# Minibinder design against CobU

A loop valine, met by the side chains of a binder helix, marks this site on the cobalamin biosynthesis protein CobU from Bacillota. Every structure and binding outcome described here is computed rather than measured.

Target sequence: MILIFGGAYQGKLEYALSTYKLVEKDVYHCDMESMVINFDKKIIADLEKFVLACVKEGINAKECLEDNLEKLQGKIIIFDDISQGVVPIDKTERAWREMTGRCMTYLGQQADEVIRVFCGIGNKVK

Starting design, a 69-residue minibinder: SEREKAIRRLRKLLKVLKKNKNLTRSELEQLMMIGKRVKKSYKNAKKDKLFMKLYKKLMKKVEKRIKKL

Predicted starting complex, target first:
Amino acid sequence: MILIFGGAYQGKLEYALSTYKLVEKDVYHCDMESMVINFDKKIIADLEKFVLACVKEGINAKECLEDNLEKLQGKIIIFDDISQGVVPIDKTERAWREMTGRCMTYLGQQADEVIRVFCGIGNKVK
Amino acid sequence: SEREKAIRRLRKLLKVLKKNKNLTRSELEQLMMIGKRVKKSYKNAKKDKLFMKLYKKLMKKVEKRIKKL
Repeated sequence: MILIFGGAYQGKLEYALSTYKLVEKDVYHCDMESMVINFDKKIIADLEKFVLACVKEGINAKECLEDNLEKLQGKIIIFDDISQGVVPIDKTERAWREMTGRCMTYLGQQADEVIRVFCGIGNKVK
Repeated sequence: SEREKAIRRLRKLLKVLKKNKNLTRSELEQLMMIGKRVKKSYKNAKKDKLFMKLYKKLMKKVEKRIKKL
């Protein structure tokens, strides 16, 4: 499993597609409504949206990832690091940032490689 | 209440099934697992007729769609 993270609009998906010679049809974009991941795709993008879908319903996103650890093997996981900046006033947004951080820590521990993308440039941090 | 949260979660899972006609096997299995965690976390689940009706409906619908794949 490869974990790619960074701020919004840093070119994370473009970096992954170029680096691993993949195309848009290889990508599943998580959404804020379904609480599921299409593991038939090589790239799982926008994982923070999956986390938000879970948080909105009081479902533990980290537990969902733990339950599917075997399906995560060999995947490229992309998400925004939403833990930066001013702490939100809204309770749901605070829970979202906390849970995304917990998921990121868990996935980082499970990953073979961890890459931070900043301004389109990837740096291997693991 | 814990009851209201548990029922809301099952109704959301059923809504996801309804809105997404082309879910993969893995996505259907994920919905089933979430449903099982909802049931486990709700201590009075087996005594709650409405909850168990929704839970069984969810499991039957997921299993039926998996069989069609």

That valine is the target's Val36. The binder's second helix lies against the loop from Val36 to Phe39, and also meets target Ile59 and helical residues from Glu63 to Lys71. Its first helix faces target Glu33 to Met35 and Glu57 to Ile59. Each variant is made from the best design so far and compared with it, and a replacement is carried forward only where stated.

Variant 1. K12N, in the first helix, comes out far behind in the prediction. The binder's Lys12 forms a salt bridge with target Glu33, hydrogen bonds to its backbone and rests against Met35 and Glu57. Asparagine reaches only Glu57, and the binder's Arg8 and Arg9 lose their polar links to that glutamate. The shorter, neutral side chain probably cannot span this part of the site.

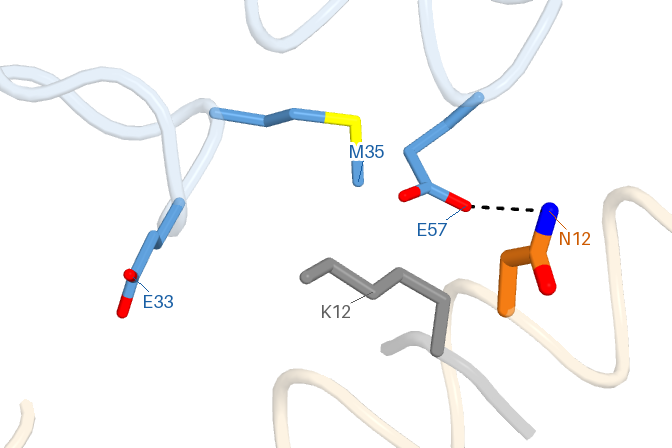
K12N, with the old side chain in gray, the new one in orange and target Glu33, Met35 and Glu57 in blue. Throughout, dashed lines are the polar contacts of just the one model drawn; the text follows the consensus of the predictions, so the two can differ.

Variant 2. With V16N, one turn along, the modelled interaction gets much weaker. Valine sits against target Ser34, whereas asparagine only grazes Glu33. The binder's Lys12 also loses its hold on Glu33 and Met35, which suggests that the small nonpolar contact helps seat this helix.

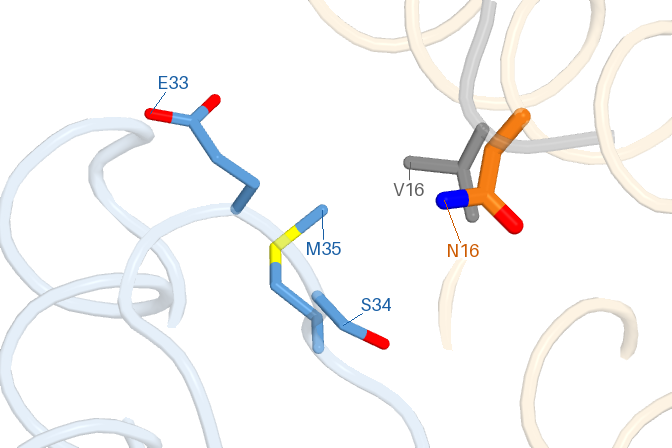
V16N beside target Glu33, Ser34 and Met35.

Variant 3. I34M, in the second helix, is less likely to bind, by the model. Isoleucine touches target Ile59 and Cys64. Methionine keeps Cys64 but trades Ile59 for Met35, and the binder's Arg9 also leaves Ile59. Both side chains are hydrophobic, so the branched shape may be what matters.

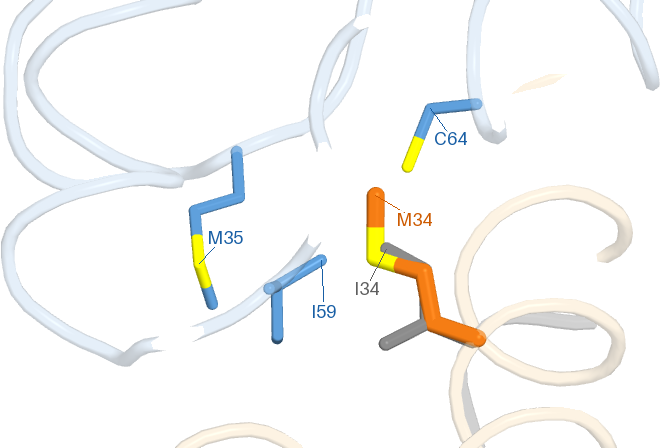
I34M with target Met35, Ile59 and Cys64.

Variant 4. L31S puts the design far behind in the prediction. Leucine, in the second helix, lies against target Val36, and with serine the binder can no longer be placed with confidence. A small hydroxyl side chain is presumably poor cover for the valine's methyl groups.

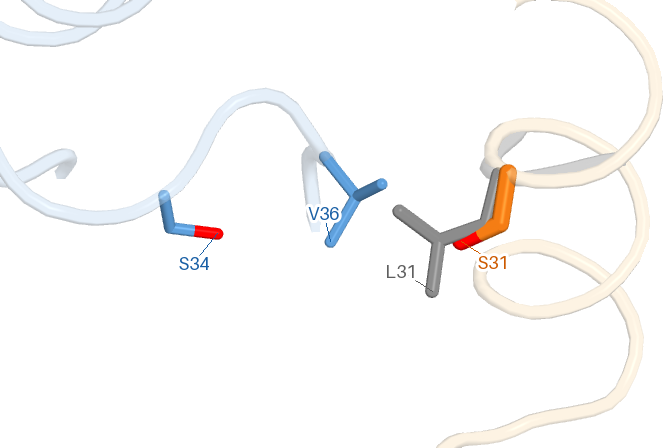
L31S near target Ser34 and Val36.

Variant 5. Q30S, next door, makes the modelled interaction much weaker. Glutamine fits against target Val36, Ile37 and Phe39 and hydrogen bonds to the Ile37 backbone. Serine retains that bond and the Val36 contact but gives up the other packing. Elsewhere, binder Ser26 gains a bond to the Phe39 backbone, while binder Glu27 and Met33 part from Ile37 and Asp67, respectively. Hydrogen bonds apparently do not make up for the lost surface contact.

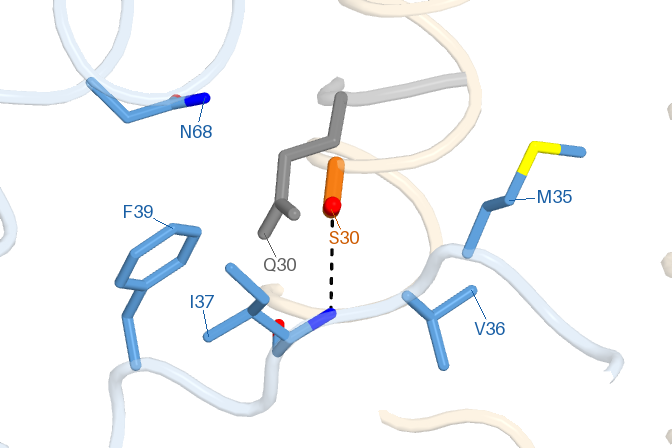
Q30S among target Val36, Ile37 and Phe39.

Variant 6. By the model, R37Y is far less likely to bind. This second-helix arginine forms salt bridges with target Glu63 and Asp67, and the tyrosine variant has no reliable bound arrangement. The acidic pair probably calls for a positive charge, which tyrosine lacks.

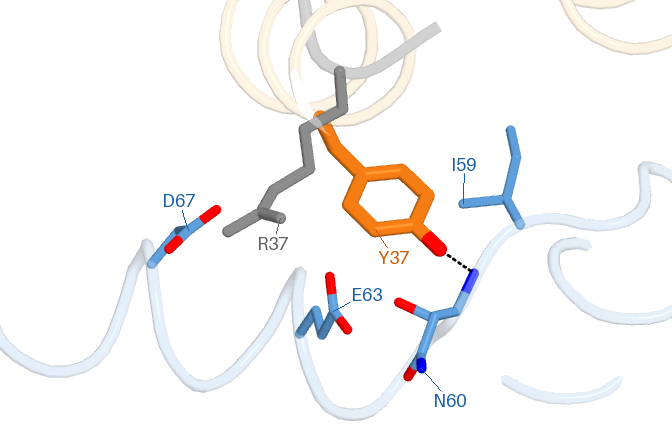
R37Y facing target Glu63 and Asp67.

Variant 7. E29A, also in the second helix, comes out about level in the prediction. The salt bridge to target Lys71 disappears, alanine finds no lasting partner, and binder Gln30 stops packing against Ile37. The charge pair seems to add little, as is common for salt bridges open to water. Glu29 stays.

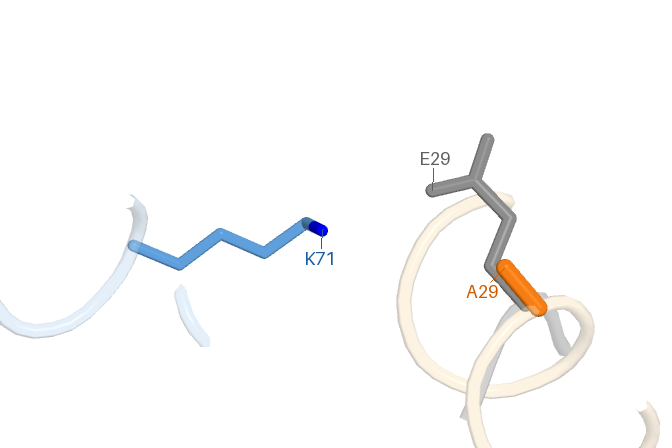
E29A beside target Lys71.

Variant 8. Q30W falls far behind in the prediction. Glutamine's close fit to the target loop and its bond to the Ile37 backbone give way to an uncertain placement of the whole binder. The rigid indole may be too bulky for the space.

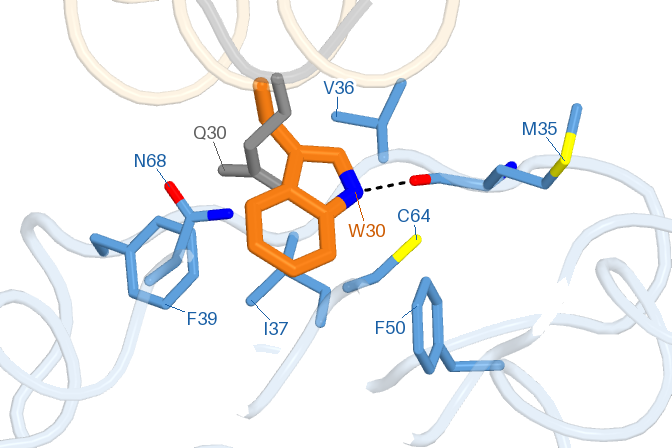
Q30W with target Ile37, Phe39, Phe50, Cys64 and Asn68.

Variant 9. The modelled interaction gets much weaker with E27L. Glutamate, early in the second helix, lies along target Val36, Ile37 and Asn38, while leucine yields no dependable complex. A branched, wholly nonpolar side chain may fit this partly polar stretch badly.

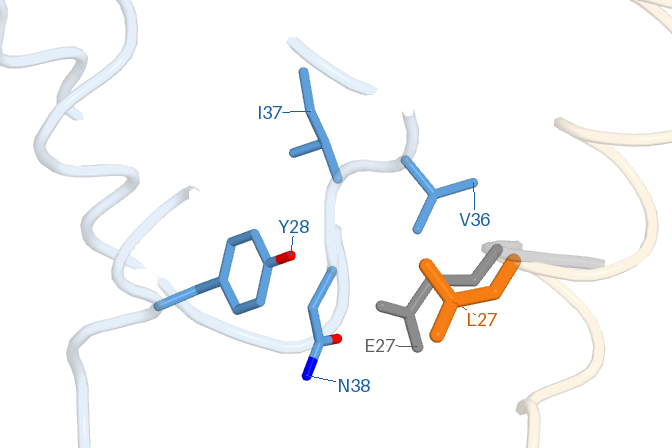
E27L near target Tyr28, Val36, Ile37 and Asn38.

Variant 10. M33Q comes out ahead in the prediction. Methionine, in the second helix, leans on target Asp67, whereas glutamine hydrogen bonds to neighbouring Asn68. An amide of similar length plausibly suits this polar face of the target helix better. Gln33 is carried forward.

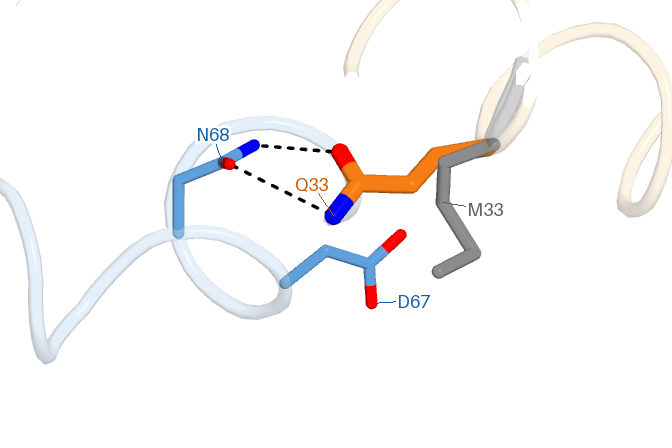
M33Q beside target Asp67 and Asn68.

Variant 11. K18R leaves the modelled interaction essentially unchanged. Neither side chain at this first-helix position makes a persistent contact with the target, and both are positive, which probably accounts for the tie. Lys18 stays.

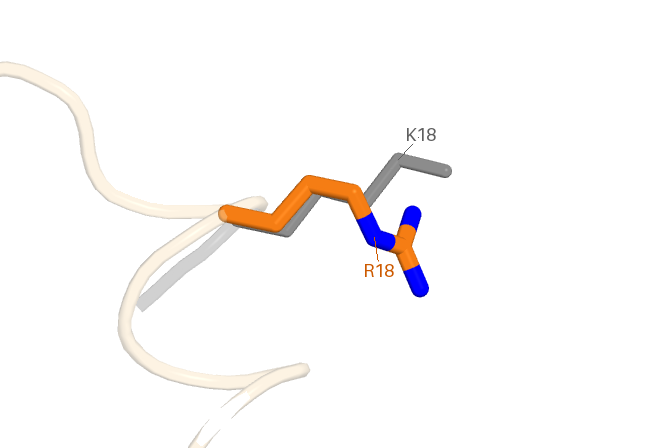
K18R, with no target residue close enough to draw.

Variant 12. E27N is much less likely to bind, by the model. Asparagine still touches target Val36 and adds a hydrogen bond to the Ile37 backbone, but lacks glutamate's packing against Ile37 and Asn38. Binder Ser26 also leaves target Phe39, which it touches in the best design so far, while binder Arg37 gains packing against Asp67. Being one carbon shorter, asparagine may cover too little of the loop.

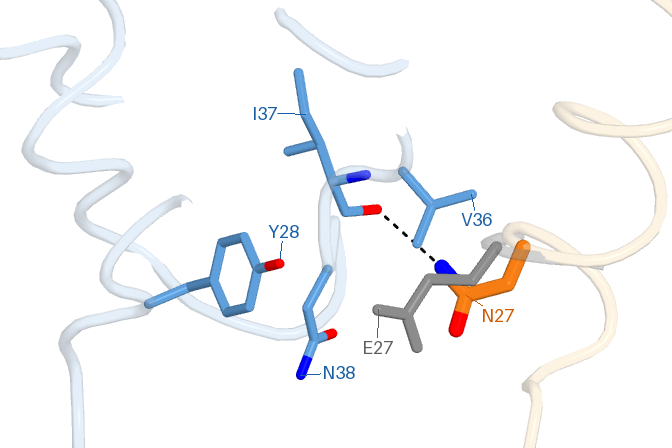
E27N with target Tyr28, Val36, Ile37 and Asn38.

Variant 13. With Q30Y, the design lands far behind in the prediction. Where glutamine nestles against target Val36, Ile37 and Phe39, tyrosine leaves the binder's position unresolved, as tryptophan does. Together with serine, this points to a space for a medium-sized, flexible side chain.

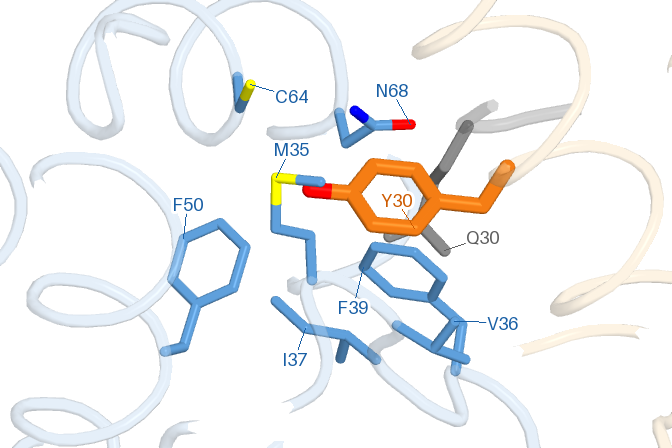
Q30Y among target Ile37, Phe39, Phe50, Cys64 and Asn68.

Variant 14. K12L greatly weakens the modelled interaction. Leucine preserves the packing against target Met35 and Glu57 but forms neither polar link to Glu33. Binder Val16 slips off Ser34, and binder Glu27 and Gln30 no longer pack against Ile37. Asparagine loses Glu33 too, so lysine's long reach and charged tip both seem useful.

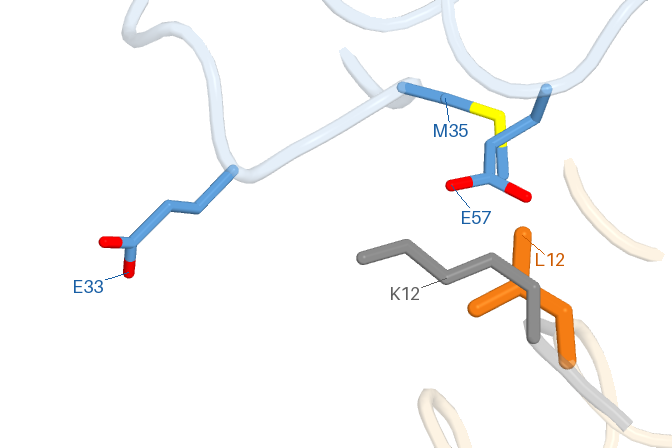
K12L near target Glu33, Met35 and Glu57.

Variant 15. S26D, early in the second helix, makes binding far less likely, by the model. Serine touches target Phe39 and Lys71. Aspartate forms a salt bridge with Lys71 but leaves Phe39, while binder Glu29 loses its own bridge to that lysine and binder Glu27 and Gln30 lose their packing against Ile37. The added charge may compete for the lysine and shift the helix away from the loop.

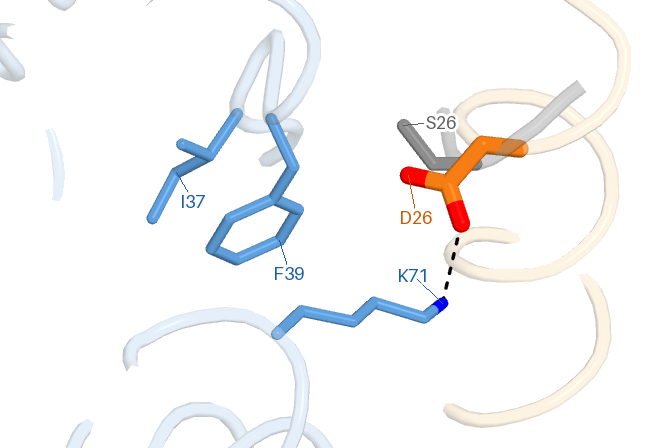
S26D with target Ile37, Phe39 and Lys71.

Variant 16. With E27Q, the modelled interaction gets stronger. Glutamine lies along target Val36, Ile37 and Asn38 just as glutamate does, so the contacts do not explain the gain. One possibility is that this loop favors the same length without the negative charge. Gln27 is carried forward.

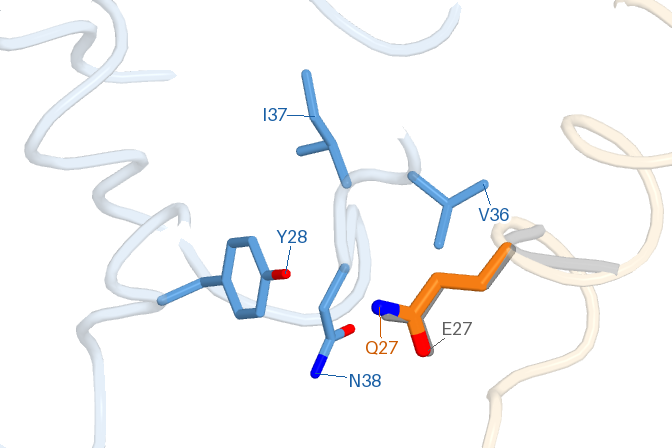
E27Q beside target Tyr28, Val36, Ile37 and Asn38.

The best design overall combines M33Q and E27Q. It comes out far ahead of the starting design in the prediction, and its interface is modelled with confidence.

Final design: SEREKAIRRLRKLLKVLKKNKNLTRSQLEQLMQIGKRVKKSYKNAKKDKLFMKLYKKLMKKVEKRIKKL

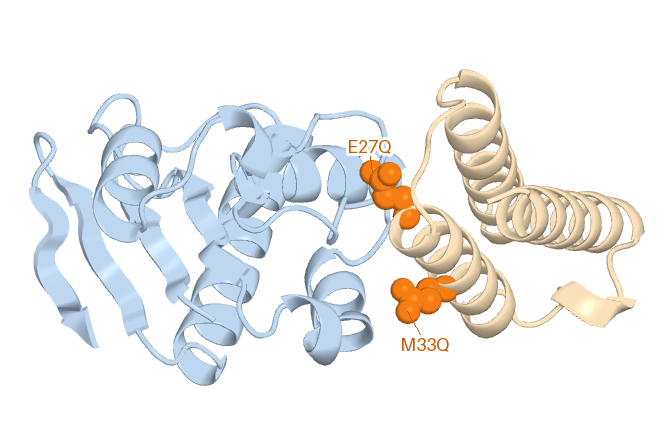
The final complex, with the target in pale blue, the binder in pale orange and the side chains changed by E27Q and M33Q as orange spheres.

## What this target wants from a binder

The predictions favor a helix that closely covers the target loop from Val36 to Phe39. On the binder, that means a small serine at position 26, glutamines at 27 and 30, and a hydrophobic leucine at 31. Further along, they favor an amide at 33 for target Asn68, a branched hydrophobic residue at 34 for Ile59 and Cys64, and arginine at 37 for Glu63 and Asp67. In the binder's first helix, they favor the long, positive Lys12 reaching target Glu33 and the nonpolar Val16 against Ser34. Binder Arg8 and Arg9 also make contacts but are untested, while positions 18 and 29 each tolerate the replacement tried.

By the model, the things to avoid are aromatic rings at binder positions 30 and 37, shorter side chains at 12, 27 and 30, polar replacements at 16 and 31, methionine at 34 and aspartate at 26. In these variants, a new hydrogen bond or salt bridge does not compensate for lost packing along the target loop.